The target here is a DUF4265 domain-containing protein from Bacteroidota, and the sequence shown may be only one domain of it.

Target sequence: MTNNWEEIKWIFEPDGTLRDIYVENVDIEDWKILIDHLNANHIVKYGPSDDNQIINKIDKNYLIQLLTDVTGKLELKTVAIIIDDIIINTHFFTINEIEFDIEPEEISSVEDYEKVLSFMNEISQVLNKQLILTGENQIQFPLVRIEFSKNLIEALTKKDAEKLWK

The binder is a nanobody, a single antibody domain that reaches its target mainly through three loops, CDR1, CDR2 and CDR3. Residues are numbered straight along each chain, not by an antibody scheme.

Starting nanobody: EVQLVESGGGLVQAGGSLRLSCVASGISSSLRDMAWYRQPPGNERDWVATIGKRRRSYADSVKGRFTVSRDNAKNTLYLQMNSLEPEDTATYYCWDFQNFIWGQGTLVTVSS

Predicted starting complex, target first:
């Protein structure tokens, strides 16, 4: 896998769009587990926050209220997970889907890629679910698949992508 | 490298209108979720309005008077403020949820 970086780096080639990471078929309990895990194990930004302060604790109760809010009146919050120079954002749009995103410009080496894989594998373990990485808003077209319980790590090579789109 | 620059603030009489702009530069993609906040003198920053992919939302204190919008071609977020009241006096800031940054602020003063 690390010796295949040249064959999969096309996934992160900058094109003006984000890359998304999805966990499907989740419920509010999965969200609670995720938020507790992030609070316990990662450096995060939770915002907007006052006066440029970086807080390292997510307001779980507020985010659960936000996820369950049918009125649309609650103030939006987001979380940025900081892994060295890589920022992984997560948003709280809907209960049944967990979505992260990353800037492909930040993934410029096999070392950067391995950090993203490690994060995806970690979350797969914590939630006991498969994660996929895709182009922005492209949940139907997985480019990377990770499932910890199955020892699954797959990335679509440029060669294989070219066969699919010929 | 990402910067947000607000403009359009100034002095206005109660009942008047202003339109604020927030121009984003140095972004690698089009604008995503954005928000307006305001900080009245001597107070904490308060949420005003959010514009996202799925919906627009407003604080109760401005609902019906303020409208948030954006022009993705210009990477610009707008806040149209109507029926202004002295209590709307504040420095107004935009926020980019994707890049976790504030703009520099633009001062709005509403005189009675």
């Amino acid at each position: 896998m690390t010796n295949n970086w040249e064959e999969i780096k096309w996934i992160f080639e900058p094109d003006g769009t984000l890359r998304d990471i999805y966990v499907e078929n989740v419920d509010i309990e999965d969200w609670k587990i995720l938020i507790d895990h992030l609070n316990a194990n990662h450096i995060v930004k939770y915002g907007p926050s006052d006066d440029n302060q970086i807080i390292n604790k997510i307001d779980k109760n507020y985010l659960i209220q936000l996820l369950t809010d049918v009125t649309g009146k609650l103030e939006l919050k987001t979380v940025a997970i900081i892994i060295d120079d890589i920022i992984i954002n997560t948003h709280f749009f809907t209960i049944n889907e967990i979505e992260f995103d990353i800037e492909p410009e930040e993934i410029s080496s096999v070392e950067d890629y391995e950090k993203v894989l490690s994060f995806m594998n970690e979350i797969s373990q914590v939630l006991n679910k498969q994660l996929i990485l895709t182009g922005e808003n492209q949940i139907q077209f997985p480019l990377v698949r990770i499932e910890f319980s199955k020892n699954l790590i797959e990335a679509l090579t440029k060669k294989d992508a070219e066969k699919l789109w010929k | 490298e990402v910067q947000l620059v607000e403009s359009g603030g100034g002095l206005v009489q109660a009942g008047g209108s202003l339109r604020l702009s927030c121009v984003a530069s140095g972004i690698s993609s089009s604008l995503r979720d954005m928000a307006w906040y305001r900080q009245p003198p001597g107070n904490e920053r308060d949420w005003v309005a959010t514009i996202g992919k799925r919906r627009r939302s407003y604080a109760d204190s401005v609902k019906g008077r303020f409208t948030v919008s954006r022009d993705n071609a210009k990477n610009t977020l707008y806040l149209q403020m109507n029926s202004l009241e002295p209590e709307d006096t504040a420095t107004y800031y935009c926020w980019d949820f994707q890049n976790f940054i504030w703009g520099q602020g633009t001062l709005v003063t509403v005189s009675s």

The site on the target combines strands, loops and one helix position. One part is rich in acid: Asp20, Glu99, Asp101, Glu103, Glu106 and Glu136. Another is greasier, with Pro48, Leu76, Ala80 and Phe93, and His91 sits beside Phe93. In the starting model, binder Arg32 (CDR1) pairs with target Glu136, while CDR3 sets Trp95, Phe97 and Phe100 against the target's loops. Treat every statement about binding below as a forecast from computed models, since neither the structures nor the outcomes have been measured. Each round changes the best sequence so far, which I'll call the parent sequence.

The first round makes one swap in CDR1, Ser29 to Phe. It is computed to be strongly unfavorable, so the parent sequence stays as it is. Ser29 only grazes target Gly16, Leu18 and Glu103, and with Phe29 the modelling doesn't settle on a reliable arrangement. Perhaps the large ring is hard to fit where a small side chain sat.

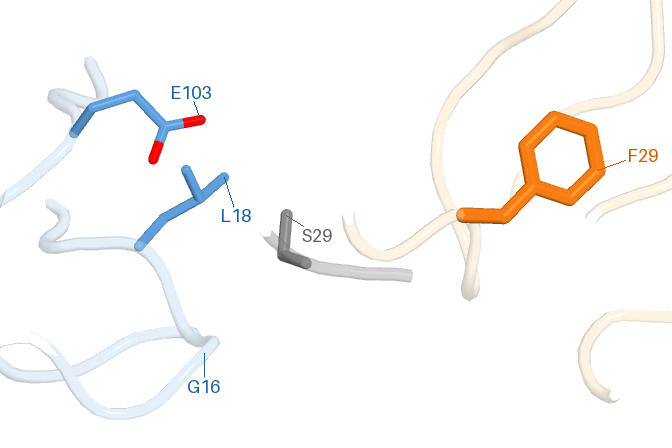
Ser29 to Phe laid onto the earlier design's pose, with the old side chain gray, the new one orange and target residues Gly16, Leu18 and Glu103 blue. The close-ups each come from a single predicted structure, whose polar contacts are dashed; a bond that most other predictions lack is treated as absent in the text.

Next, also in CDR1, comes Asp33 to His. This is expected to help, and His33 joins the parent sequence. Asp33 rests on target Leu76, whereas His33 lies against His91 and Phe93. A likely reason is that an aromatic ring suits those two ring-bearing neighbors better than a charged carboxylate does.

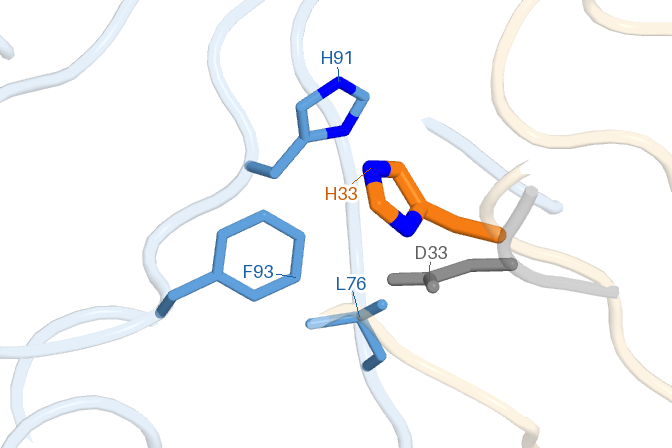
Asp33 to His, with target residues Leu76, His91 and Phe93.

Ser29 to Phe gets a second round, now alongside His33. It is again expected to hurt, plainly this time rather than severely, and Ser29 stays. In this parent sequence Ser29 touches target Gly16 and Thr17 and hydrogen-bonds to Glu103; Phe29 holds no steady contact. Phe can't replace that side-chain hydrogen bond, which may be part of the cost. Lys53 does gain a salt bridge with target Asp20, but that evidently doesn't compensate.

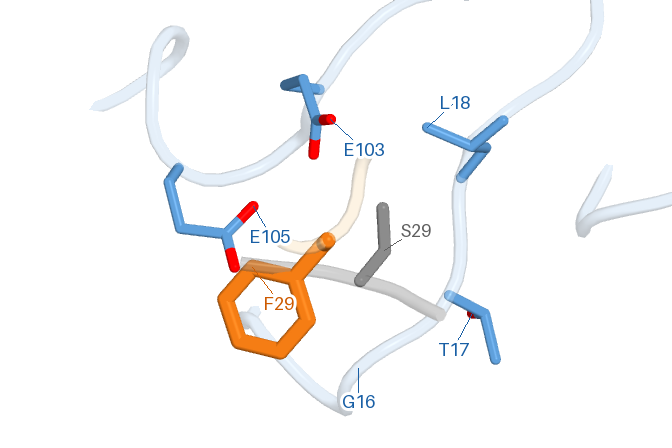
Ser29 to Phe in the His33 background, with target residues Gly16, Thr17, Leu18, Glu103 and Glu105.

The following round pairs two swaps, Lys53 to Asn in CDR2 and Phe97 to Val in CDR3. Together they are computed to be strongly unfavorable, and neither is kept. Lys53 has a salt bridge with target Glu99, a hydrogen bond to Asn137 and contact with Phe93; Asn53 just grazes Asn137. Phe97 touches Pro48, Leu76, Lys77 and Thr78, while Val97 keeps only Thr78. Lost charge and lost greasy surface could both matter, but this round can't divide the blame.

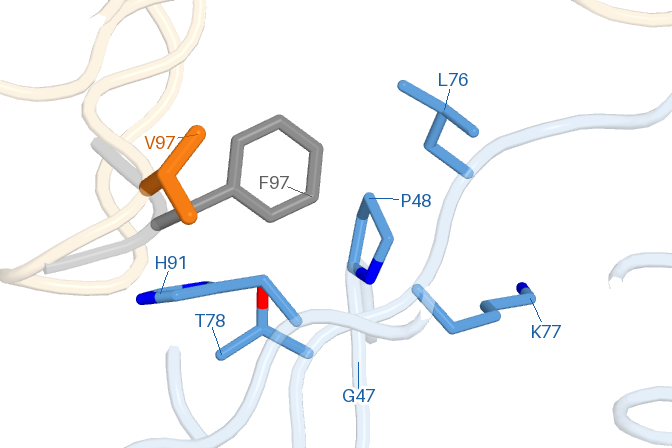
Phe97 to Val, with target residues Gly47, Pro48, Leu76, Lys77, Thr78 and His91.

Phe100 to Tyr, in CDR3, adds a single hydroxyl. The swap is computed to be strongly unfavorable, so Phe100 remains. Phe100 sits against target Lys45, Tyr46, Gly47, Thr78 and Ala80. Tyr100 keeps most of that and even gains hydrogen bonds to the backbone of Tyr46, Gly47 and Thr78. On contacts alone it should look fine, so they don't explain the result. One possibility is that the added polar group is poorly suited to a spot that Phe fills with purely nonpolar surface.

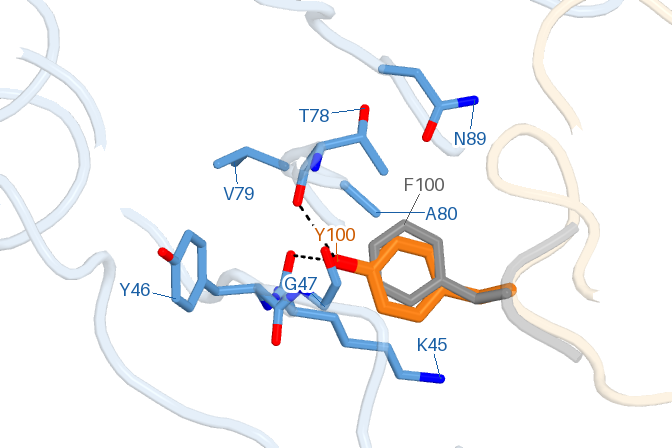
Phe100 to Tyr, with target residues Lys45, Tyr46, Gly47, Thr78, Val79, Ala80 and Asn89.

Another double follows: Gly52 to Val in CDR2 and Gln98 to Arg in CDR3. The pair is expected to help, and both enter the parent sequence. Gly52 has no steady contact, while Val52 rests on target His91 and Phe93. Gln98 touches Leu18 and hydrogen-bonds to Asp101, and its backbone bonds to Asn89. Arg98 instead forms a salt bridge with Glu106, hydrogen-bonds to Asn89 and the backbone of Ile87, and lies against Ile87 and Glu103. Positive charge beside acidic residues is a plausible benefit, as is the new greasy contact, but the pose also shifts and the two swaps aren't separated.

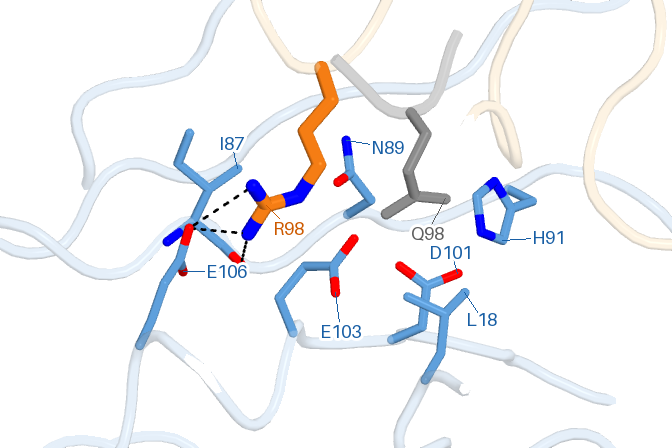
Gln98 to Arg, with target residues Leu18, Ile87, Asn89, His91, Asp101, Glu103 and Glu106.

Ser57 to Ala, at the end of CDR2, is computed to be neutral, so the parent sequence doesn't change. Ser57 touches target Leu76, and Ala57 barely reaches it. The small loss seems to matter little; His33 also picks up contact with His91.

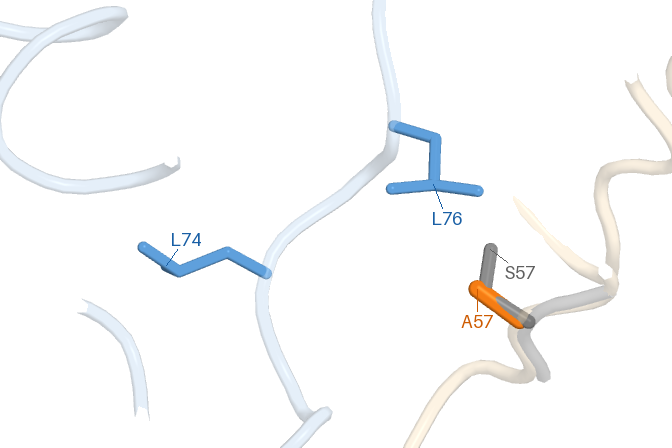
Ser57 to Ala, with target residues Leu74 and Leu76.

Now the new Arg98 is itself swapped, Arg98 to Tyr. That is computed to be strongly unfavorable, and Arg98 stays. Tyr98 still touches target Ile87 and Glu103 and hydrogen-bonds to Glu106, but the salt bridge with Glu106 is gone, as are the hydrogen bonds to Asn89 and the Ile87 backbone. The likely lesson is that a neutral ring can't stand in for a positive charge here.

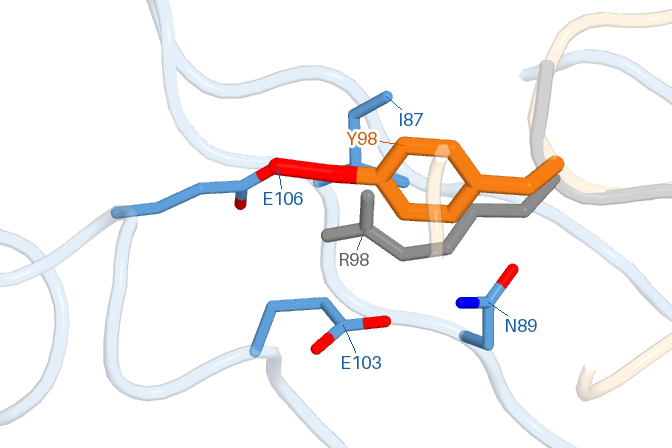
Arg98 to Tyr, with target residues Ile87, Asn89, Glu103 and Glu106.

Ile27 to Leu, early in CDR1, is computed to make no real difference and isn't adopted. Neither side chain has a steady contact with the target, and the two are similar in size and greasiness, so a flat result is unsurprising.

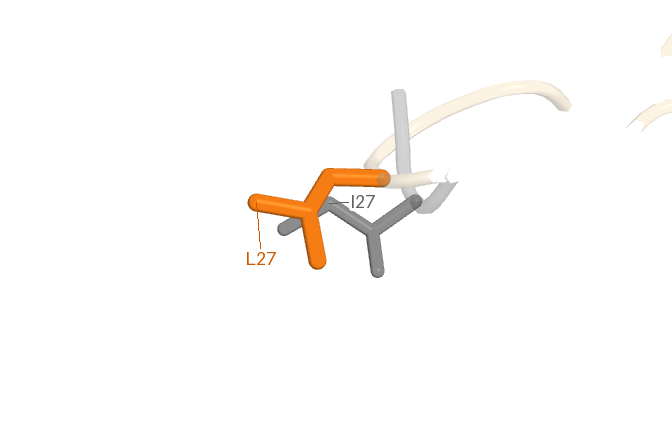
Ile27 to Leu, with no target residue close enough to be drawn.

Thr50 to Ser, in CDR2, also comes out computed as neutral, and Thr50 is retained. Both residues rest on target Leu76. Ser lacks one methyl group, apparently a minor loss. Nearby, Val52 gains contact with Leu76 and Lys53 with Phe93.

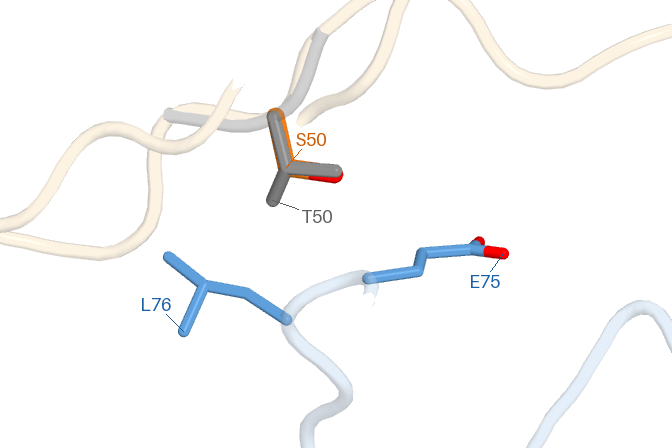
Thr50 to Ser, with target residues Glu75 and Leu76.

Position 53 returns with Lys53 to Tyr. The swap is computed to be strongly unfavorable, and Lys53 stays. In this parent sequence Lys53 forms salt bridges with target Asp20, Glu99 and Asp101. Tyr53 reaches the same three acids, but only through hydrogen bonds, and Arg54 loses its own salt bridge with Glu99. The missing positive charge is the most likely reason.

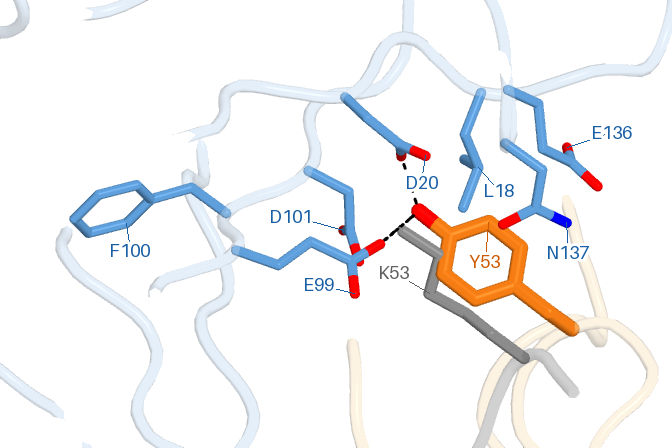
Lys53 to Tyr, with target residues Leu18, Asp20, Glu99, Phe100, Asp101, Glu136 and Asn137.

Two swaps come together next, Arg32 to Lys in CDR1 and Ser57 to Gln in CDR2. As a pair they are computed to be neutral, and neither is carried forward. Lys32 keeps the salt bridge with target Glu136 and the contact with Leu18, but loses a hydrogen bond to the Gly16 backbone. Gln57 gains hydrogen bonds to the backbone of Leu74 and Leu76. Keeping the charge at 32 may be why little changes, though one swap could be masking the other.

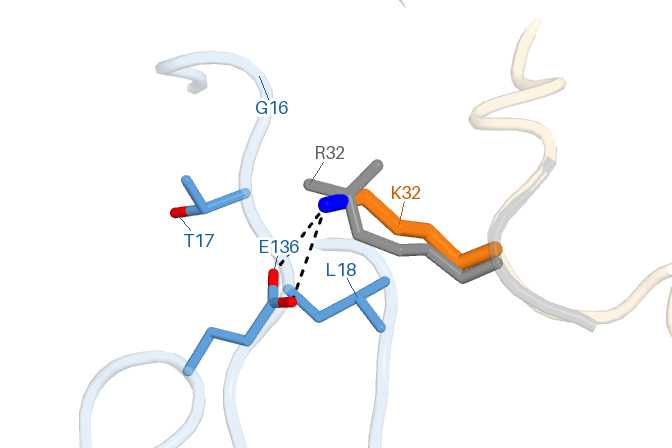
Arg32 to Lys, with target residues Gly16, Thr17, Leu18 and Glu136.

Ile27 to Pro and Ser57 to Gly form another pair. They are computed to be neutral together, and the parent sequence stands. Position 27 has no steady contact before or after, and Gly57 only brushes target Leu76. Little contact was at stake, which fits the result.

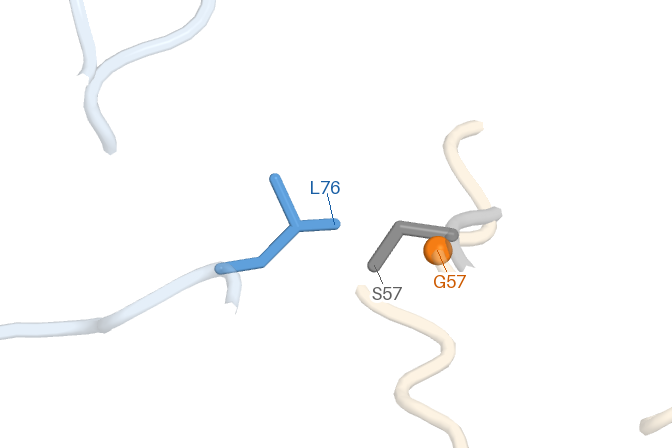
Ser57 to Gly, with target residue Leu76.

Then Ser30 to Pro in CDR1 is combined with Arg54 to Gly in CDR2. The combination is computed to be neutral and isn't adopted. Ser30 gives up its hydrogen bond to target Glu103, and Arg54 its salt bridge with Glu99 and contact with Phe93. Those look like real losses. Arg32 does switch its salt bridge from Glu136 to Glu103, which may compensate in part, but the contacts don't settle it.

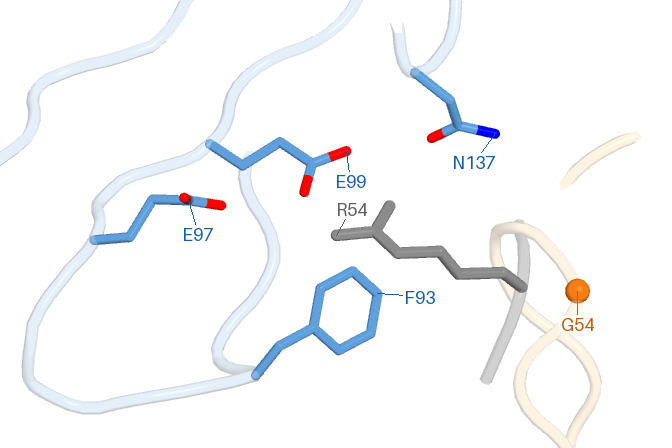
Arg54 to Gly, with target residues Phe93, Glu97, Glu99 and Asn137.

Phe97 to Leu, in CDR3, is expected to help, and Leu97 enters the parent sequence. Phe97 touches target Gly47 and Thr78, while Leu97 keeps only Thr78. Fewer contacts don't explain a gain; perhaps a smaller greasy side chain simply fits more easily.

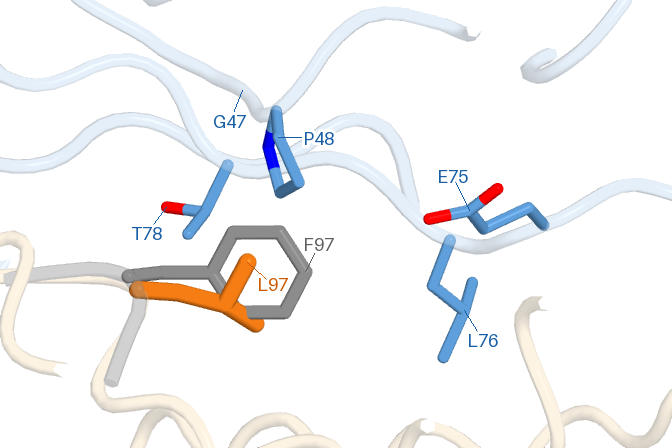
Phe97 to Leu, with target residues Gly47, Pro48, Glu75, Leu76 and Thr78.

That last sequence is the overall best, carrying His33, Val52, Leu97 and Arg98. It is computed to be far more favorable than the start, with a confidently modelled interface.

Final nanobody: EVQLVESGGGLVQAGGSLRLSCVASGISSSLRHMAWYRQPPGNERDWVATIVKRRRSYADSVKGRFTVSRDNAKNTLYLQMNSLEPEDTATYYCWDLRNFIWGQGTLVTVSS

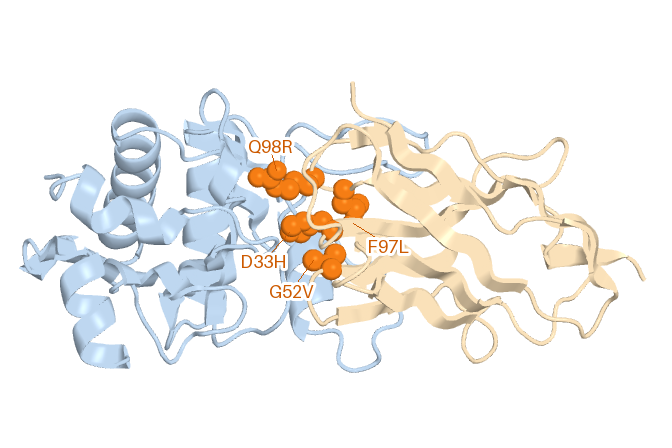
The whole final complex, with the target pale blue, the binder pale orange and the side chains that differ from the start shown as orange spheres.

So what does this target want? The predictions favor positive charge facing its acids. Lys53 reaches Asp20, Glu99 and Asp101, and Arg98 pairs with Glu106; Tyr is expected to hurt badly at either position. Position 32 seems to accept Lys or Arg, though Lys was tried only alongside another swap. Arg54 looks less essential, with the same caution.

Around His91 and Phe93, the predictions favor Val52, though its share of the credit is unproven. His33 is preferred to Asp, and in the final model it hydrogen-bonds to Asp101 and touches Leu18, Thr78 and Asn89. In CDR3, keep Phe100 nonpolar and avoid Tyr there. Leu is favored over Phe at 97, while Val remains unresolved because it was tested only with the loss of Lys53. Keep position 29 small, since Phe is expected to hurt in both backgrounds. Positions 27, 50 and 57 look tolerant of the swaps tried, so they are better places to adjust other properties than to seek tighter predicted binding.